Biochemist: This site on a putative arsenate reductase is crowded with carboxylates, spread over loops and helices. How does a binder cover such a surface and repay the cost of stripping away its water?

The target is: MSADSTTKFGFVCVQNAGRSQMSTAFAERERERRDLEDSVEILTGGTHPADHVHEEVVEVMGEEGFDLSERTPREVSTDELESCDIVATMGCSTLELDAETVDVRDWALDDPDGQEMEQVREIRDDIEQRVVDLFDEFNPDD

The starting minibinder, our first template, is: ESLIIQILKRIEMILREIIAQLMAFVQYLKDNGYDEKLIPYYSRELMRLRRMLWFTPRLIKYYEAQ

Co-folded model of the target and the binder:
């Protein structure tokens, strides 16, 4: 019932070059599709960021209409993550996150780096569903 | 130590306990396949409590600096 309430989602993996980038793109699409730009903030990063988004990830996300080629992986701090309401972690330890202040979800997803393209698509599709489910849990009727 | 700080420290302690118990309860619901509506309900209430817990130590520091 708060008119000014904002839900903050964080998406984090090791390199911020695969899983968390796909998650962020799908979350941005859900935010737009649901008209939630004033109600949802999205943070992403990695614990040890790569230089660029993985080429396989750019390709499979391109199949879905996204262009991730210009996205730049970034490092994220525990302070940034603990300011979120929900953090989805993907193949990285939830080290140093205080689960009493942030809802930490362990998305045990395979690393797409070095996988066959069909496996990368399966990871992508799994992530899409998890993002949809997350938005349904926290913003079901708006 | 001022009374407001003493109260806020007690509030923080209580919030951590309630949150820990509700986290365990939500995990129990998930593990045992209970009503799908209960899990989102308590997850959203936990979000509210976590926000209060995030704020409380910051408020303590504010009053300590006065």
């Amino acid at each position: 019932m708060s008119a000014d309430s904002t839900t903050k989602f964080g998406f984090v993996c090791v390199q911020n070059a695969g899983r968390s980038q796909m998650s962020t793109a799908f979350a941005e699409r859900e935010r737009e599709r649901r008209d939630l730009e004033d109600s949802v903030e999205i943070l992403t990063g990695g614990t040890h960021p790569a230089d660029h988004v993985h080429e396989e990830v750019v390709e499979v996300m391109g199949e879905e209409g996204f262009d991730l080629s210009e996205r730049t992986p970034r490092e994220v701090s525990t302070d940034e993550l603990e300011s979120c309401d929900i953090v989805a972690t993907m193949g990285c330890s939830t080290l140093e996150l205080d689960a009493e202040t942030v809802d930490v979800r362990d998305w045990a997803l395979d690393d797409p780096d070095g996988q066959e393209m069909e496996q990368v698509r399966e990871i992508r599709d799994d992530i899409e569903q998890r993002v949809v489910d997350l938005f349904d849990e926290f913003n079901p009727d708006d | 130590e001022s009374l407001i700080i003493q109260i806020l420290k007690r509030i923080e302690m209580i919030l951590r306990e309630i949150i820990a118990q509700l986290m365990a309860f939500v995990q129990y619901l998930k593990d045992n396949g209970y009503d799908e509506k209960l899990i989102p309900y308590y997850s959203r209430e936990l979000m509210r409590l976590r926000r209060m817990l995030w704020f409380t130590p910051r408020l303590i520091k504010y009053y300590e600096a006065q």

Structural biologist: We can compare mutants to see. Every structure here is modelled, and every binding outcome is predicted from it rather than measured.

Biochemist: The binder's Leu53, in its second helix, rests against the target's Glu100 and Thr101. How would you characterise isoleucine in place of Leu53?

Structural biologist: Predicted binding is essentially unchanged, so leucine stays. Isoleucine only grazes those residues, suggesting that snug packing here is dispensable.

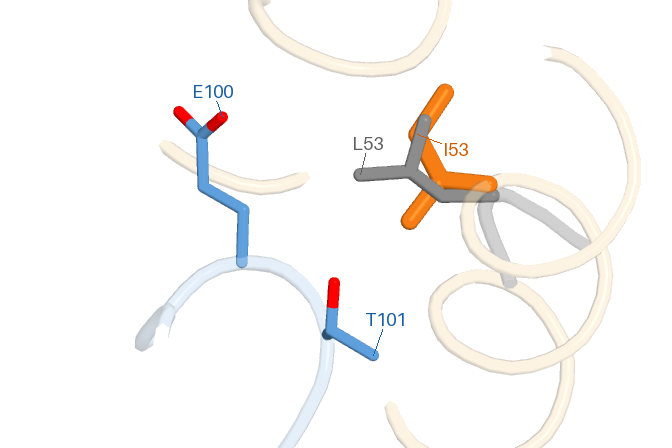
Isoleucine (orange) in place of Leu53 (gray), with target Glu100 and Thr101 (blue). Each close-up shows one of several predicted models, with close polar atoms joined by dashes; some don't hold up in repeat predictions, and the text doesn't count them.

Biochemist: Does histidine in place of Asn32, a first-helix residue with no lasting target contact, enhance binding?

Structural biologist: No, predicted binding is unaltered, and asparagine stays. Histidine doesn't engage the target either.

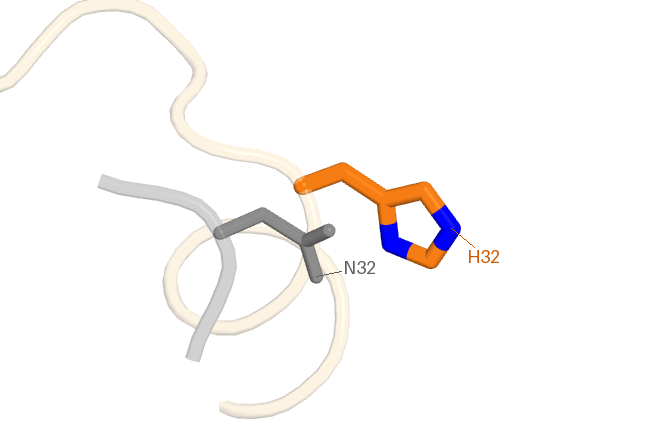
Histidine in place of Asn32, with no target residue close enough to show.

Biochemist: Our second-helix Arg50 pairs with target Asp103, hydrogen-bonds to the Ala99 backbone and lies along Glu100 through Asp103. Which way does asparagine in its place push binding?

Structural biologist: Downward, in the prediction, with no reliable placement of the binder. Asparagine probably lacks the reach and charge for this stretch.

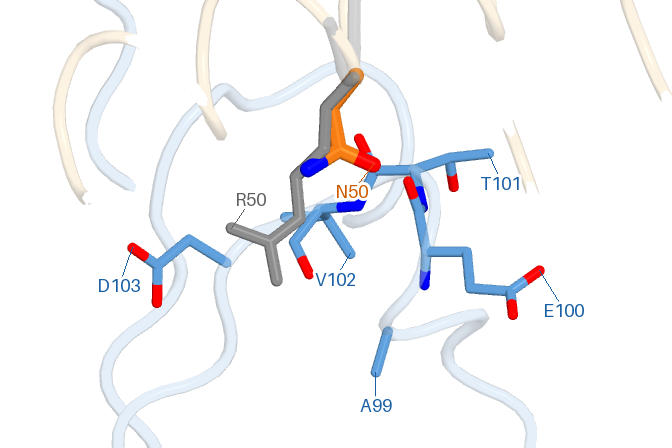
Asparagine in place of Arg50, overlaid on the template's pose beside target Ala99 through Asp103.

Biochemist: Would tyrosine in place of that same Arg50 be an upgrade?

Structural biologist: No, a predicted downgrade, so arginine stays. The binding arrangement is again uncertain, but bulk alone seems a poor substitute for a flexible cation.

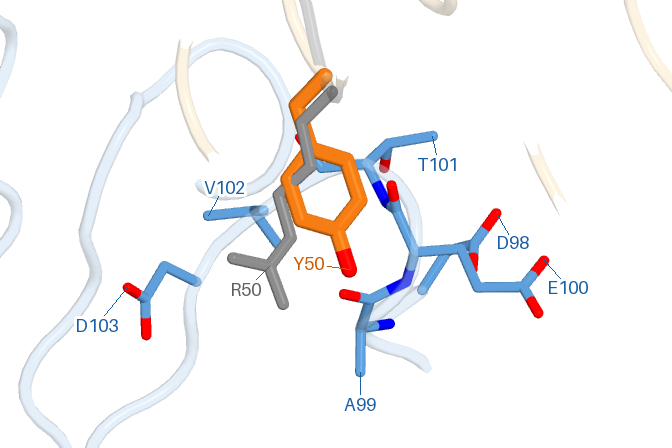
Tyrosine in place of Arg50, overlaid on the template's pose beside target Asp98 through Asp103.

Biochemist: Our first-helix Arg16 forms salt bridges with target Asp98 and Glu100. What comes of lysine in its place?

Structural biologist: About the same predicted binding, so arginine remains. Lysine touches Glu100 without either bridge, while binder Trp54 gains a hydrogen bond to the target's Glu82 backbone. Positive charge nearby may suffice.

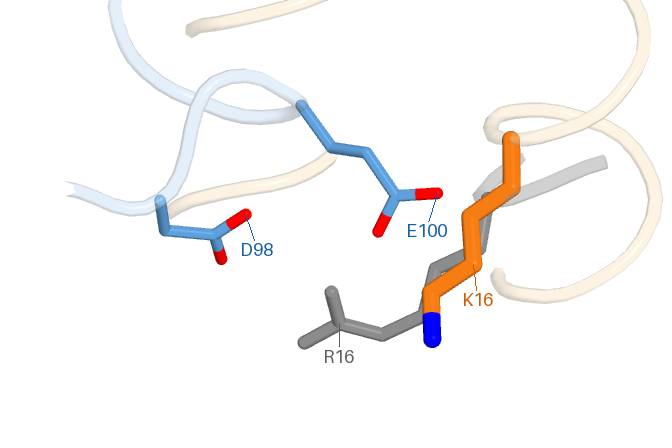
Lysine in place of Arg16, with target Asp98 and Glu100.

Biochemist: Ser43, in our second helix, hydrogen-bonds to target Glu137. Does tryptophan in its place enhance binding?

Structural biologist: No, it reduces predicted binding and is dropped. No trustworthy complex emerges; perhaps the large ring crowds a spot suited to a small hydroxyl.

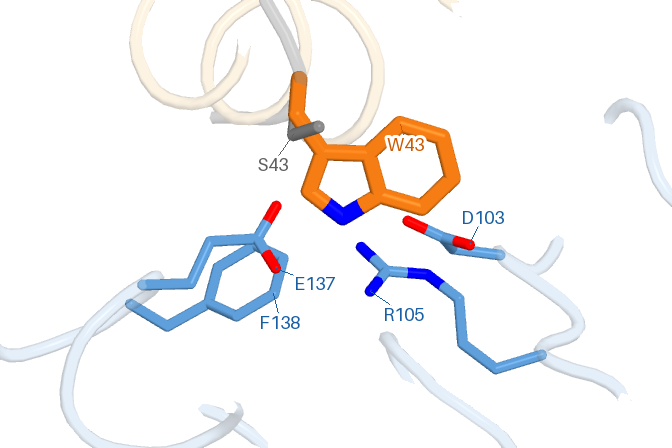
Tryptophan in place of Ser43, overlaid on the template's pose near target Asp103, Arg105, Glu137 and Phe138.

Biochemist: Pro40, in the same helix, just brushes target Glu137. Where does arginine in its place send binding?

Structural biologist: Upward, by prediction, and this becomes the template. Arg40 hydrogen-bonds to the Glu137 backbone and pairs with target Asp142, while binder Lys30 gains a salt bridge to Glu137. Either these contacts or the removal of proline's backbone constraint could be responsible.

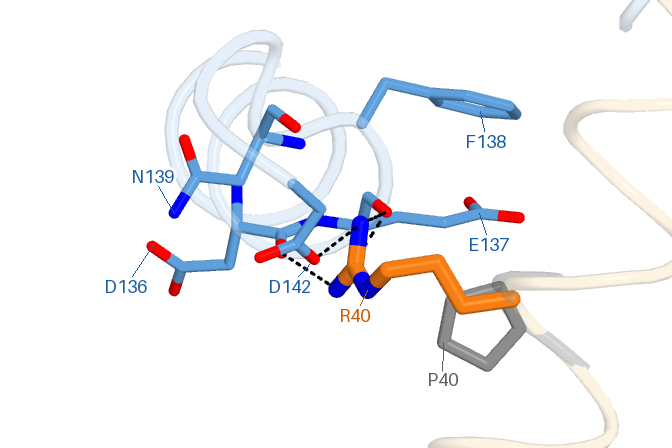
Arginine in place of Pro40, with the earlier binder overlaid on the new pose near target Glu137 and Asp142.

Biochemist: Suppose asparagine goes in place of Arg40, with its links to Glu137 and Asp142. An upgrade?

Structural biologist: More of a wash, as modelled, so arginine stays. Asparagine merely skims Glu137, suggesting that the earlier gain owes more to losing proline.

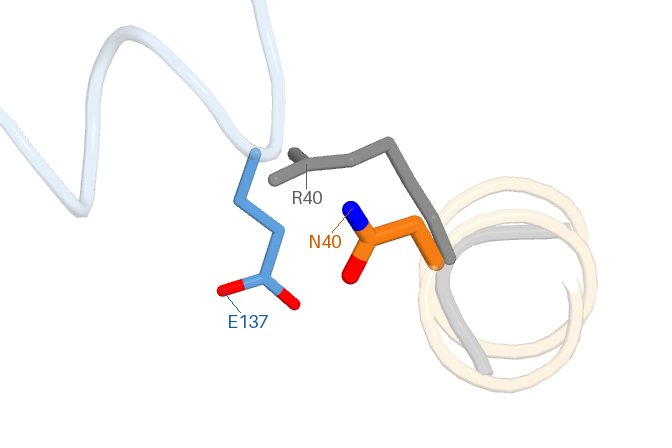
Asparagine in place of Arg40, with the template overlaid on the new pose near target Glu137.

Biochemist: Back to our Arg16, bridging target Asp98 and Glu100. How does glutamine in its place fare?

Structural biologist: Predicted binding is impaired, and the docking is uncertain. Unlike lysine, glutamine removes the positive charge, which probably matters beside two carboxylates.

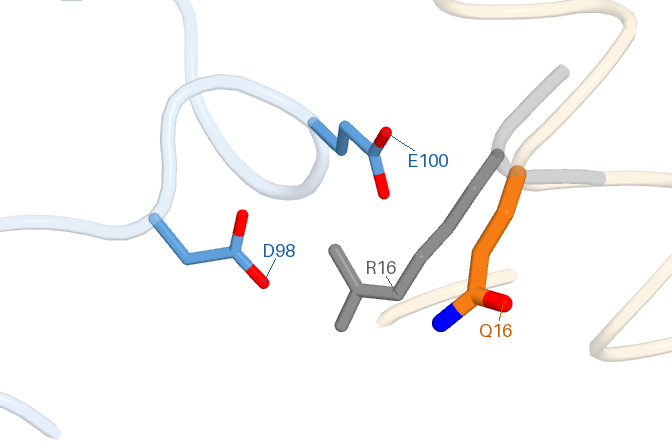
Glutamine in place of Arg16, with target Asp98 and Glu100.

Biochemist: Our second-helix Arg51 pairs with target Asp85 and hydrogen-bonds to the Thr6 backbone. Does glutamine in its place strengthen binding?

Structural biologist: No, predicted binding falls sharply, and arginine stays. The mutant has no dependable pose, plausibly because a neutral amide cannot replace that salt bridge.

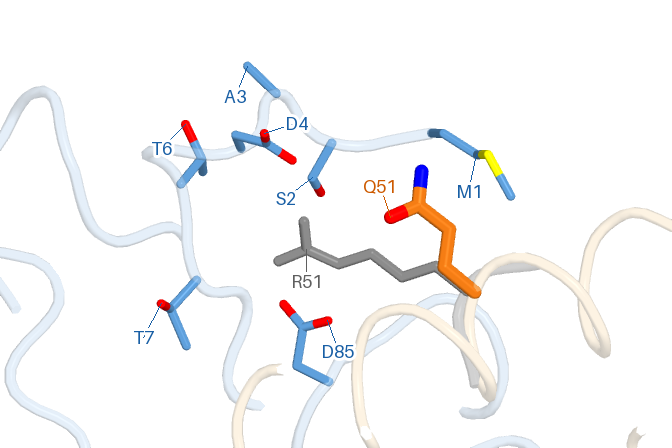
Glutamine in place of Arg51, overlaid on the template's pose near target Asp4, Thr6 and Asp85.

Biochemist: In which direction does glycine in place of Arg16, the partner of Asp98 and Glu100, push binding?

Structural biologist: Steeply downward in the prediction, with no settled arrangement. Glycine gives up charge and packing, and may also loosen the helix.

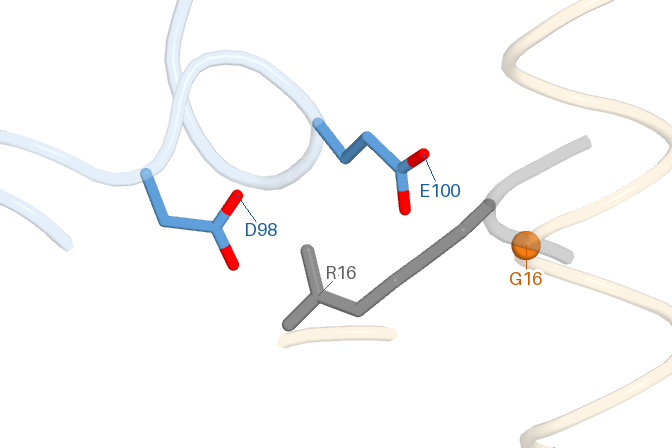
Glycine in place of Arg16, with target Asp98 and Glu100.

Biochemist: Would methionine in place of Arg16, facing those same acids, be an upgrade?

Structural biologist: No, a computed downgrade, so the template stands. Its contacts are uncertain, but length without charge appears insufficient.

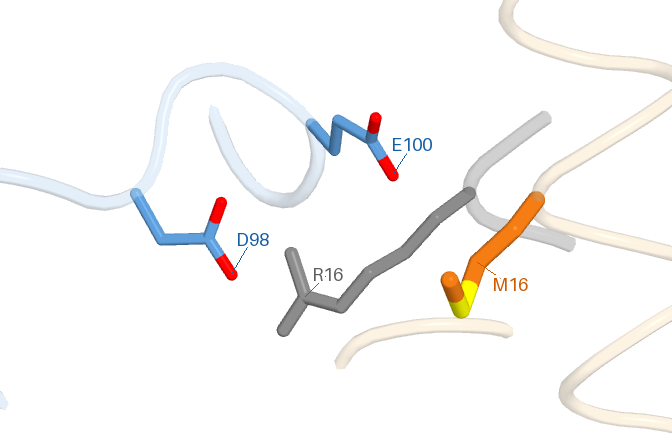
Methionine in place of Arg16, with target Asp98 and Glu100.

Biochemist: Our first-helix Lys30 pairs with target Glu137 but sits near the target's positive Arg105. What is the outcome with leucine in its place?

Structural biologist: Impaired binding is predicted, so lysine stays. With no reliable pose, I can only suggest that losing the attraction outweighs relieving the repulsion.

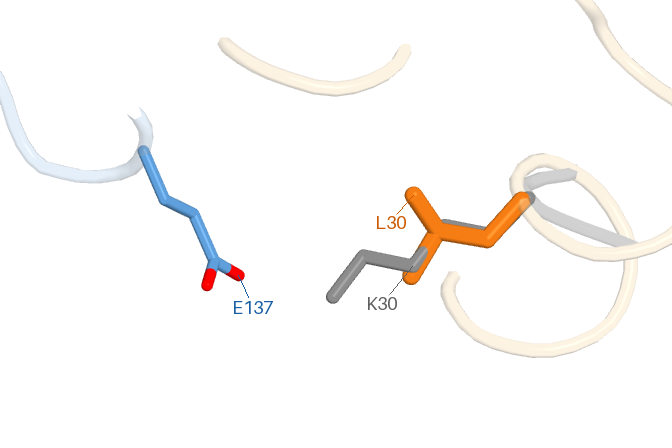
Leucine in place of Lys30, overlaid on the template's pose near target Glu137.

Biochemist: Trp54, in our second helix, lies against target Glu82, Ser83 and Thr101. Does arginine in its place enhance binding?

Structural biologist: Yes, it enhances predicted binding and joins the template. Arg54 still touches Ser83 and Thr101, hydrogen-bonds to the target's Cys84 and Thr101 backbones, and pairs with Asp85. That polar fit apparently outweighs two lost salt bridges, from binder Lys30 to target Glu137 and binder Arg58 to target Asp79.

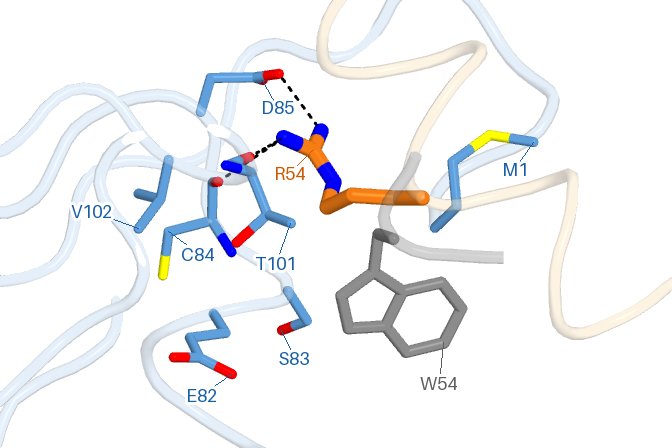
Arginine in place of Trp54, with target Glu82 through Asp85 and Thr101.

Biochemist: Our Arg40 now only grazes target Asp136, Glu137 and Pro140. Which way does methionine in its place move binding?

Structural biologist: Nowhere; predicted binding stays put, and so does the template. Methionine settles against Glu137, again suggesting that this position needs no charge.

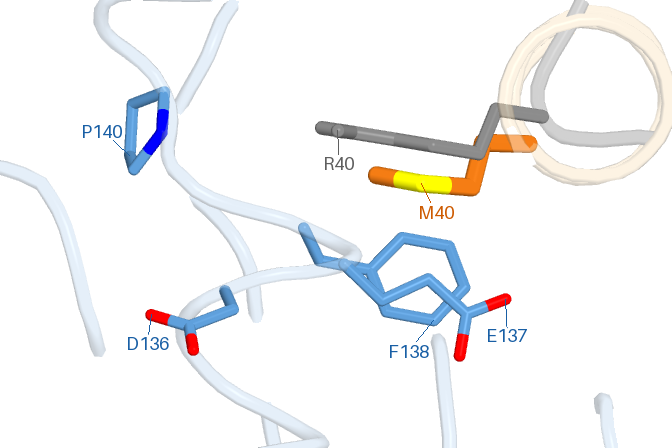
Methionine in place of Arg40, with target Asp136, Glu137, Phe138 and Pro140.

Biochemist: Suppose methionine goes in place of our second-helix Pro57, which has no persistent target contact. Is that an upgrade?

Structural biologist: Yes, a large predicted upgrade, and it becomes the template. Met57 meets target Thr101, and binder Arg44 gains a salt bridge to target Asp142. Added packing and a more regular helix may both contribute.

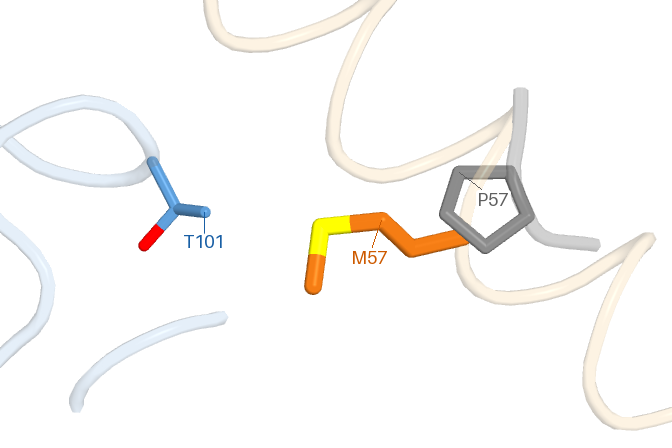
Methionine in place of Pro57, with target Thr101.

Biochemist: Our Arg51 now holds target Asp85 and the backbones of Asp4 and Thr6. How would you describe alanine in its place?

Structural biologist: Modelled binding is impaired, so arginine remains. Alanine scarcely reaches Asp85 and, like glutamine, probably suffers for lacking the charge.

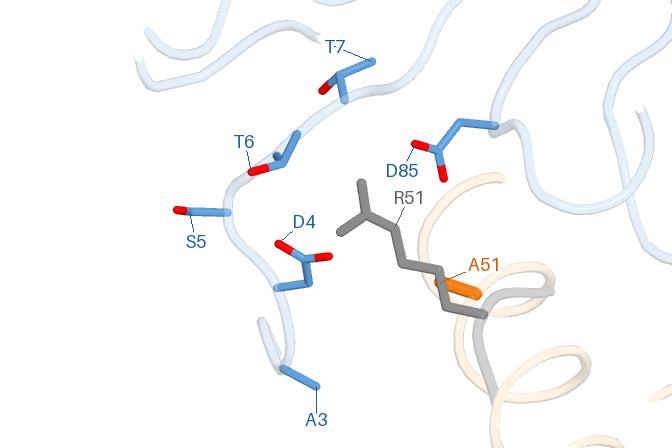
Alanine in place of Arg51, with target Asp4, Thr6 and Asp85.

Biochemist: Does tyrosine in place of Arg16, still bridging target Asp98 and Glu100, improve binding?

Structural biologist: No, it greatly reduces predicted binding. Tyrosine touches both acids and hydrogen-bonds to Asp98. Binder Arg50 gains a salt bridge to target Asp103, while binder Arg54 loses contact with target Ser83. The new contacts apparently cannot replace the missing charge.

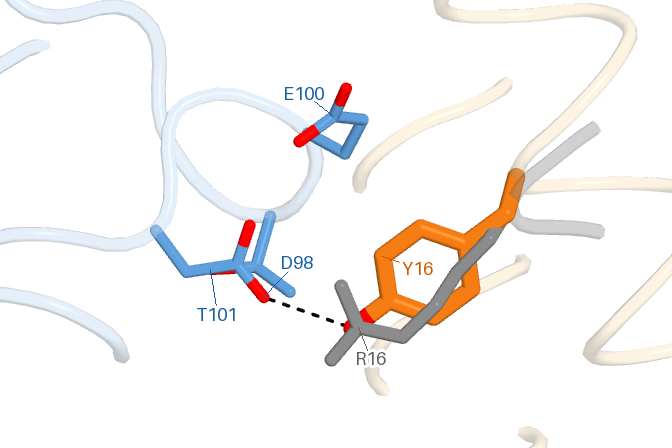
Tyrosine in place of Arg16, with target Asp98, Glu100 and Thr101.

Biochemist: Which design comes out best overall?

Structural biologist: The one with arginine in place of Pro40, arginine in place of Trp54 and methionine in place of Pro57. It is predicted to bind far better than the start, with a confidently modelled interface.

Its sequence is: ESLIIQILKRIEMILREIIAQLMAFVQYLKDNGYDEKLIRYYSRELMRLRRMLRFTMRLIKYYEAQ

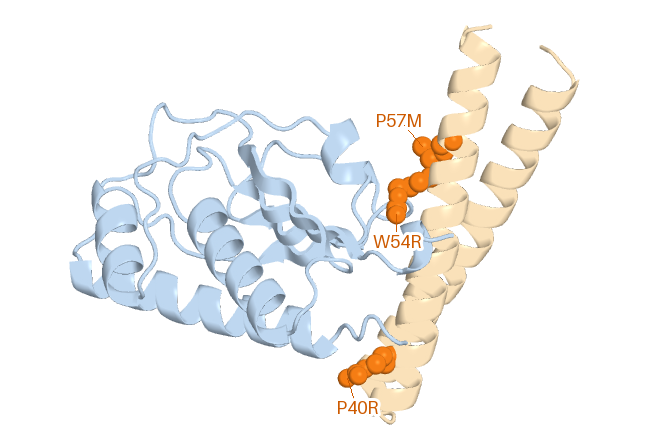
The final complex, with the target pale blue, the binder pale orange and the changed side chains as orange spheres.

Biochemist: So what does this target want from a binder?

Structural biologist: The predictions favor long, positive side chains that reach carboxylates and backbone oxygens. Binder position 16 wants arginine or lysine beside target Asp98 and Glu100. Arg50 follows the target from Ala99 to Asp103, while Arg51 and Arg54 converge on target Asp85.

Nonpolar packing surrounds these anchors, with binder Leu53 and Met57 against target Thr101. The binder's Ile19, Met23 and Met47 add packing, and its Arg44 and Arg48 hold target Asp142, though no mutant tests those five. Positions 32, 40 and 53 allow some latitude.

The predictions disfavor neutral replacements at 16, 50 and 51, leucine at 30, tryptophan at 43, and proline at 40 or 57 in the helix that carries most of the interface.